Editing a nanobody against a HicB family protein

The target is a predicted nuclease of the RNase H fold, HicB family, from unclassified Candidatus Kentron. The sequence shown may be a single domain of it.

Target sequence: MKLKILFHQAEEGGFWAEIPGLPGCISEGDDFDETLANIREAAEGWIAVATDRALSREKSSEKAQVAEIEL

Starting nanobody sequence: QLQLVESGGGLVQAGGSLRLSCTASGRLGFMGWFRQGPGKEREFVASIFSPIGATYYADSVKGRFTISRDNAKNTLYLQMNSLKSEDTAVYYCAKAPGVIIGIDDYSESAYDVWGKGTRVTVSS

The site includes a target helix bearing Asn38, Glu41, Ala42, Gly45, Trp46, Val49 and Arg53, and strands bearing Gly14, Trp16 and Ile26 through Gly29. Target Glu12, Gly24 and Asp30 lie in adjoining loops. Numbering is sequential along each chain and follows no antibody scheme.

All structures and effects here come from a model that predicts and rates the interface; none is measured. Every edit is to the binder, in or beside its three binding loops, CDR1 to CDR3. Each variant is built from and compared with the incumbent, the best design so far. The first incumbent is the starting nanobody, which cannot be placed reliably on the target, so its contacts are unknown.

Variant 1. Leu28 to Tyr and Gly29 to His add rings to CDR1, while Val99 to Leu lengthens a CDR3 side chain. This form of the binder is predicted to grip the target less tightly. Its placement remains uncertain, and the edits are dropped.

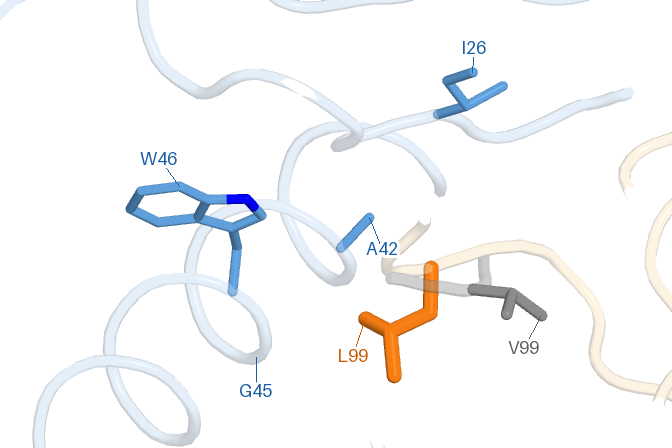
Val99 to Leu is shown with target Ile26, Ala42 and Trp46, with the old side chain in gray, the new one in orange and target residues in blue. These views use one predicted model apiece and draw its polar contacts as dashes; some don't hold up in repeat predictions, and the text doesn't count them.

Variant 2. The edits span all three loops: Arg27 to Gln, Phe49 to Lys, Gly98 to Phe and Ile101 to His. We would expect binding to be weaker than the incumbent's. No dependable structure emerges to show which edit is responsible, and none is kept.

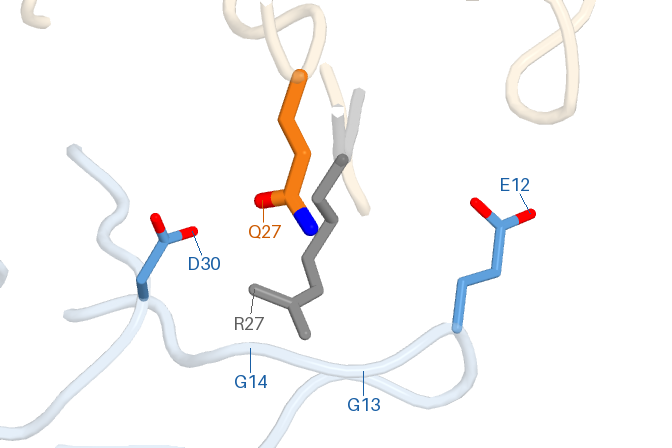
Arg27 to Gln is shown with target Glu12, Gly14 and Asp30.

Variant 3. Gly29 to Tyr in CDR1 accompanies Ile100 to Leu, Ile101 to Arg and Ile103 to Trp in CDR3. Incorporating these edits is predicted to reduce affinity, so they are discarded. The complex is too uncertain to show how the added bulk and charge act.

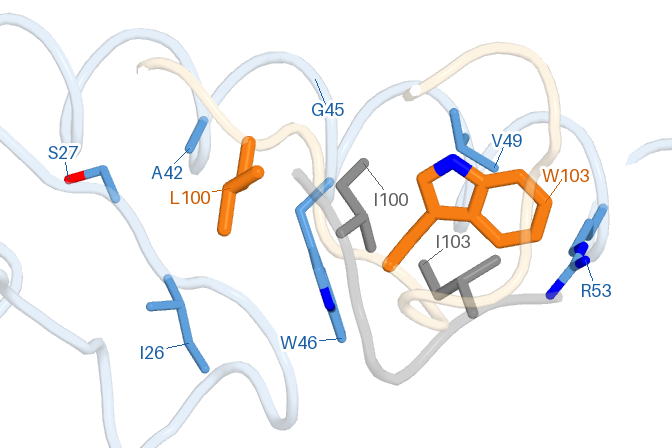
Ile103 to Trp and Ile100 to Leu are shown with target Ile26, Trp46, Val49 and Arg53.

Variant 4. Gly29 to Asn and Ile103 to Tyr put polar groups into CDR1 and CDR3. Set against the incumbent, this variant is modelled as a weaker binder. Again there are no trustworthy contacts to interpret, and the incumbent stays.

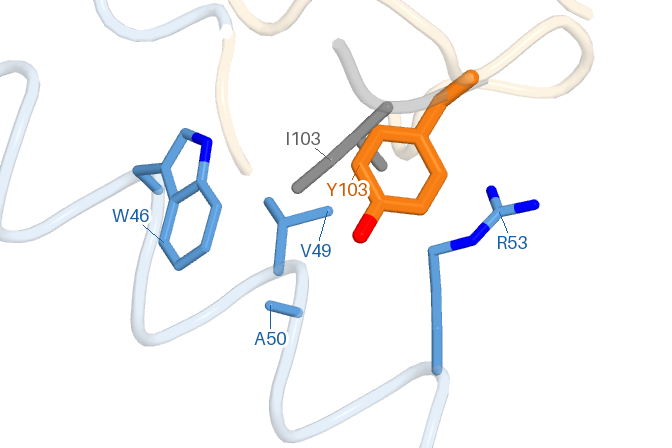
Ile103 to Tyr is shown with target Trp46, Val49 and Arg53.

Variant 5. Two conservative edits, Phe30 to Tyr and Ile52 to Leu, join Pro97 to Gln and Gly102 to Asn, which alter the backbone freedom of CDR3. The prediction is a hit comparable to the incumbent. Its position on the target is unresolved, and the edits are not adopted.

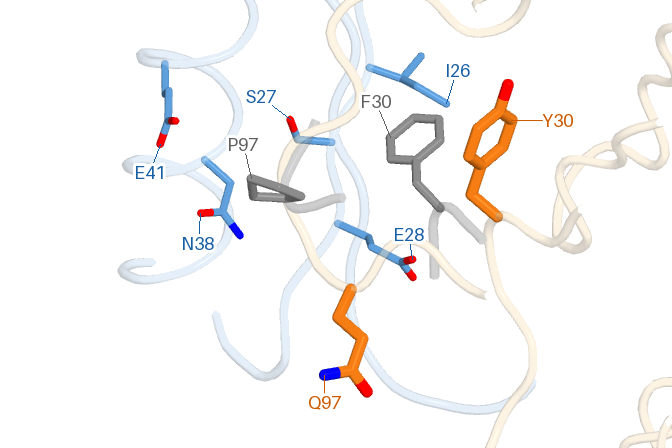
Phe30 to Tyr and Pro97 to Gln are shown with target Ile26, Glu28, Asn38 and Glu41.

Variant 6. Pro51 to Ile in CDR2 comes with Lys95 to His, Val99 to Phe and Ile101 to His in CDR3. This form is computed to grip about as tightly as the incumbent, which stays. It too lacks a reliable binding mode.

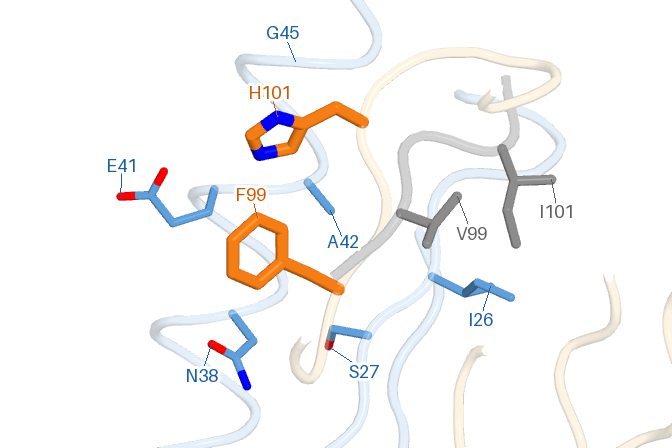
An overlay shows Val99 to Phe and Ile101 to His with target Ile26, Asn38, Glu41 and Ala42.

Variant 7. Ile100 to Leu and Ile101 to Thr change neighboring CDR3 residues. We would expect binding on par with the incumbent's. Leu100 grazes target Ile26, and Thr101 brushes Ala42, Gly45, Trp46 and Val49 on the target helix. Such light contact may bury too little surface to help, and the edits are left behind.

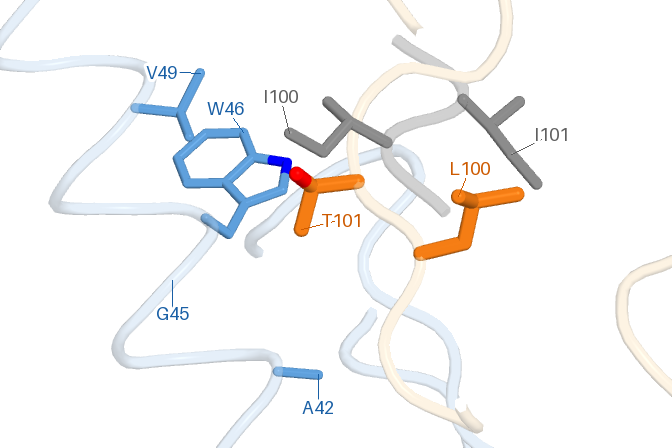
An overlay shows Ile101 to Thr and Ile100 to Leu with target Ala42, Gly45, Trp46 and Val49.

Variant 8. Arg27 to Gln removes a CDR1 charge, and Ile100 to Trp places a large ring in CDR3. Incorporating the pair is predicted to reduce affinity. No credible pose is available to explain the loss, and the starting design remains the incumbent.

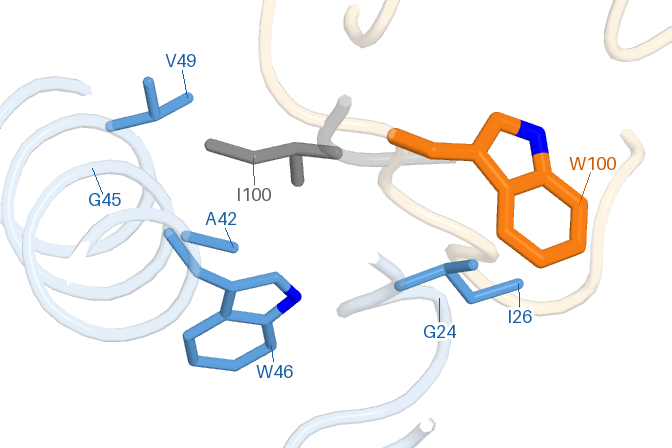
Ile100 to Trp is shown with target Gly24, Ile26 and Trp46.

Variant 9. Gly102 to Asp, Ile103 to Pro and Tyr106 to Pro give CDR3 an acid and two backbone constraints. Set against the incumbent, this variant is a stronger predicted binder, and it takes over. Asp102 rests against target Val49 and forms a salt bridge with target Arg53, while neither proline makes lasting contact. Replacing a glycine and adding prolines may hold the loop in a suitable shape, but that effect cannot be separated from the new contacts.

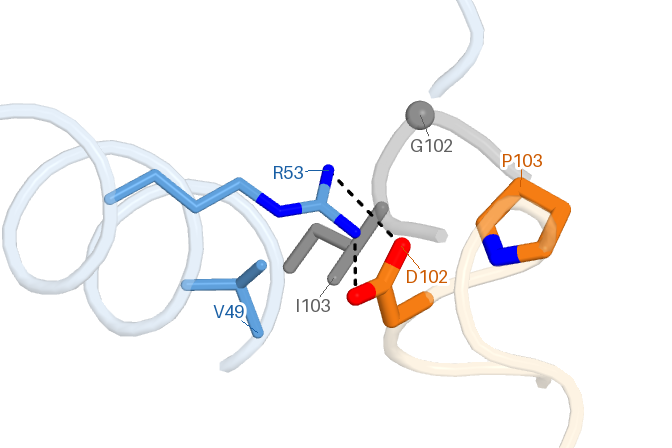
An overlay shows Ile103 to Pro and Gly102 to Asp with target Val49 and Arg53.

Variant 10. The edits are Ala54 to Glu, Ile101 to Pro, Asp102 to Gly and Pro103 to Ile. In the incumbent, Ile101 lies on target Gly45 and Asp102 engages target Val49 and Arg53, while the other two have no steady partner. The result is a weaker predicted hit and is discarded. Pro101 reaches target Val49, but Glu54, Gly102 and Ile103 hold no contact, and binder Arg27 leaves target Gly14. Undoing two of the previous edits plausibly loosens CDR3 as well as removing its salt bridge.

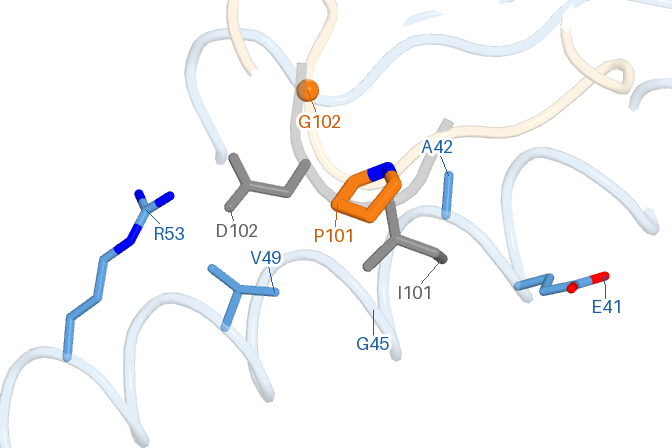
Ile101 to Pro and Asp102 to Gly are shown with target Gly45, Val49 and Arg53.

Variant 11. This variant combines Ala54 to Lys, Ala96 to Arg, Asp102 to Phe and Ala110 to Val. Asp102 meets target Val49 and Arg53, Ala96 skims target Glu28, and the other two alanines make no lasting contact. The new form is predicted to grip more tightly and becomes the incumbent. Phe102 lies against target Trp46, Val49 and Arg53, whereas Arg96 still only skims Glu28, and Lys54 and Val110 find no partner. Binder Ile100 gains packing and a backbone hydrogen bond with target Ile26, and binder Ile101 reaches target Trp46. In exchange, binder Arg27 loses target Gly14, and binder Phe30 loses target Ile26 and Ser27. Covering the nonpolar face of the helix may be worth more than the salt bridge, although Phe102 is not tested alone.

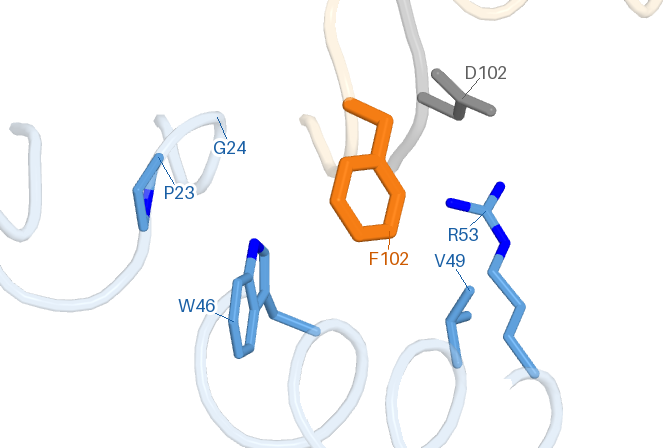
An overlay shows Asp102 to Phe with target Trp46, Val49 and Arg53.

Variant 12. Ile52 to Thr alters a CDR2 residue resting on target Trp16, and Ile101 to Pro alters a CDR3 residue on target Gly45 and Trp46. We would expect binding to be far stronger than the incumbent's, and both edits are carried forward. Thr52 stays on Trp16, while Pro101 fits against target Ala42 and Trp46. Binder Arg27 trades packing on target Gly29 for Gly14, binder Phe30 regains target Ile26, and binder Phe102 leaves target Arg53. Proline may fix the loop in a shape that suits the helix. It also appears in the unsuccessful variant 10, however, so any benefit probably depends on neighbors such as Phe102 and Pro103, and Thr52 may contribute too.

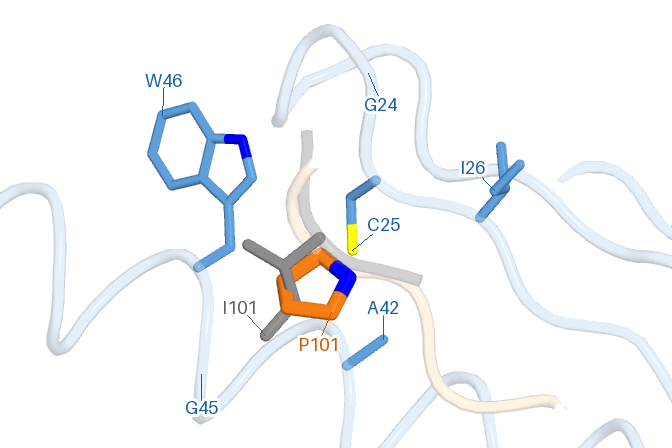
Ile101 to Pro is shown with target Ala42, Gly45 and Trp46.

Variant 13. The edits are Ile100 to Leu and Pro101 to Thr. Ile100 holds target Ile26 through packing and a backbone hydrogen bond, and Pro101 touches target Ala42 and Trp46. Incorporating the pair is predicted to reduce affinity sharply, so the incumbent stays. Leu100 preserves both interactions, Thr101 keeps Trp46 but shifts from Ala42 to Gly45, and binder Arg27 adds packing on target Gly29. These modest shifts hardly explain so large a loss, which may reflect the missing proline constraint or a poorer leucine fit. The same two residues make little difference in variant 7, where there may be less of a fit to disturb.

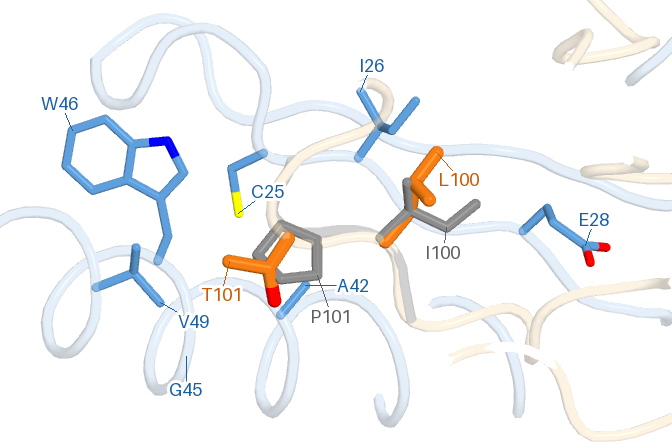
Pro101 to Thr and Ile100 to Leu are shown with target Ile26, Ala42, Gly45 and Trp46.

Variant 14. Arg27 to Gln joins Pro97 to Asn, Ile100 to Leu and Pro103 to Tyr. Arg27 forms salt bridges with target Glu28 and Asp30, hydrogen bonds to the backbone of target Gly29 and lies on target Gly14. Ile100 pairs with target Ile26, Pro103 now rests on target Gly24, and Pro97 has no steady partner. Set against the incumbent, this variant is modelled as a far weaker binder and is dropped. It can no longer be placed with confidence. Neutral glutamine cannot replace the salt bridges, and losing two prolines may slacken CDR3, so several causes are plausible.

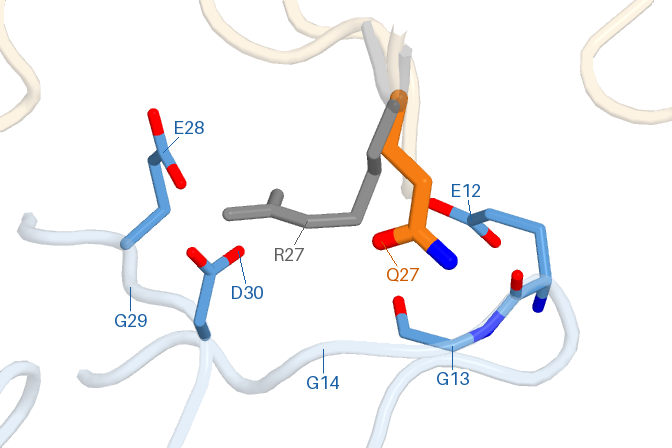
An overlay shows Arg27 to Gln with target Gly14, Glu28, Gly29 and Asp30.

Variant 15. Pro51 to Arg replaces a CDR2 residue lying against target Trp16, and Pro97 to Tyr replaces a CDR3 residue with no lasting contact. The prediction is a far weaker hit with no reliable pose, and neither edit is kept. A long, charged arginine may fit poorly where a compact ring meets tryptophan, though Pro97 could also matter by shaping its loop.

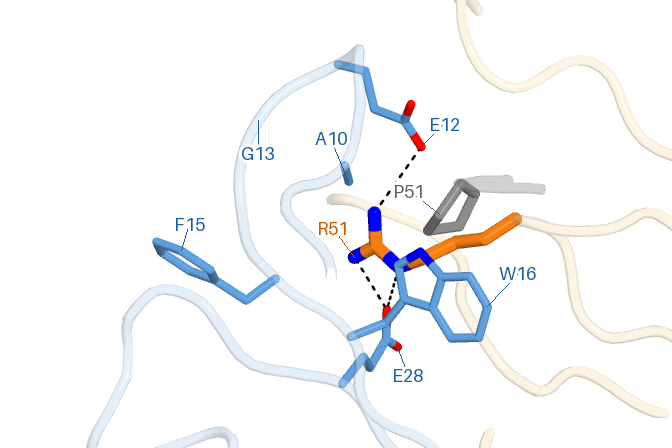
Pro51 to Arg is shown with target Glu12, Trp16 and Glu28.

Variant 16. The edits are Thr52 to Ile, Gly98 to Tyr, Pro101 to Tyr and Asp104 to Gly. Thr52 touches target Trp16, Gly98 shares a backbone hydrogen bond with target Glu28, Pro101 sits on target Ala42 and Trp46, and Asp104 has no steady contact. This form is predicted to grip far less tightly and is rejected. Its placement becomes uncertain, perhaps because two bulky tyrosines crowd positions where CDR3 runs close to the target.

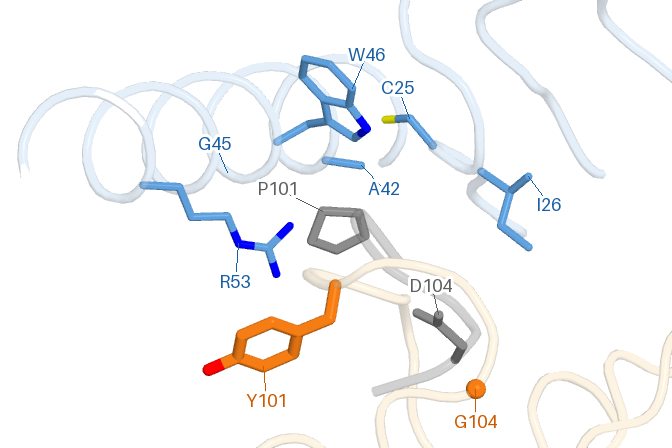
An overlay shows Pro101 to Tyr and Asp104 to Gly with target Ile26, Ala42, Trp46 and Arg53.

The best design overall is variant 12, which is predicted to bind far better than the start and has a confidently modelled interface. It carries Ile52 to Thr, Ala54 to Lys, Ala96 to Arg, Ile101 to Pro, Gly102 to Phe, Ile103 to Pro, Tyr106 to Pro and Ala110 to Val.

Final nanobody sequence: QLQLVESGGGLVQAGGSLRLSCTASGRLGFMGWFRQGPGKEREFVASIFSPTGKTYYADSVKGRFTISRDNAKNTLYLQMNSLKSEDTAVYYCAKRPGVIPFPDDPSESVYDVWGKGTRVTVSS

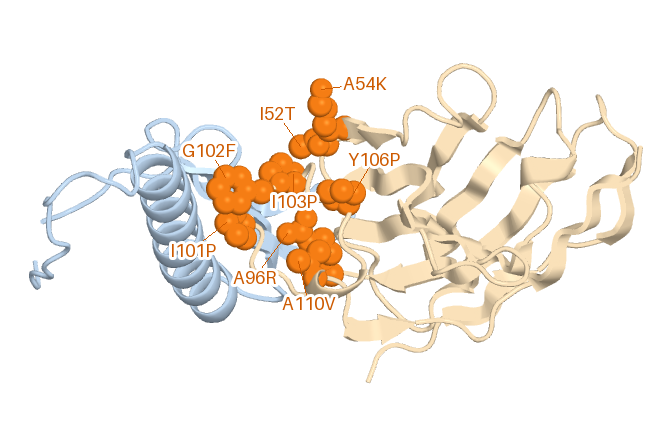
The whole final complex is shown with the target in pale blue, the binder in pale orange and side chains that differ from the start as orange spheres.

Against this target, the predictions favor a CDR3 that pairs with a strand while covering the helix. Binder Gly98 and Ile100 make the backbone hydrogen bonds, to target Glu28 and Ile26. The side chains around them are nonpolar: Val99 on target Asn38, Glu41 and Ala42, a compact Pro101 on target Ala42 and Trp46, an aromatic Phe102 on target Trp46 and Val49, and Pro103 on target Gly24.

They also favor positive charge beside the target's acids, with binder Arg27 bridging to Glu28 and Asp30 and binder Lys95 to Glu28. Target Trp16 is covered by the rings of binder Phe49 and Pro51 and by the small Thr52. Binder Phe30 and Phe49 meet target Ile26, and binder Asn71 rests on target Glu12.

The changes to avoid, each seen only in combination with others, are neutralizing position 27, putting a long charged residue at 51, adding bulk at 98 or 101, stripping the side chain from 102, and replacing the Ile100 and Pro101 pair or the proline at 103.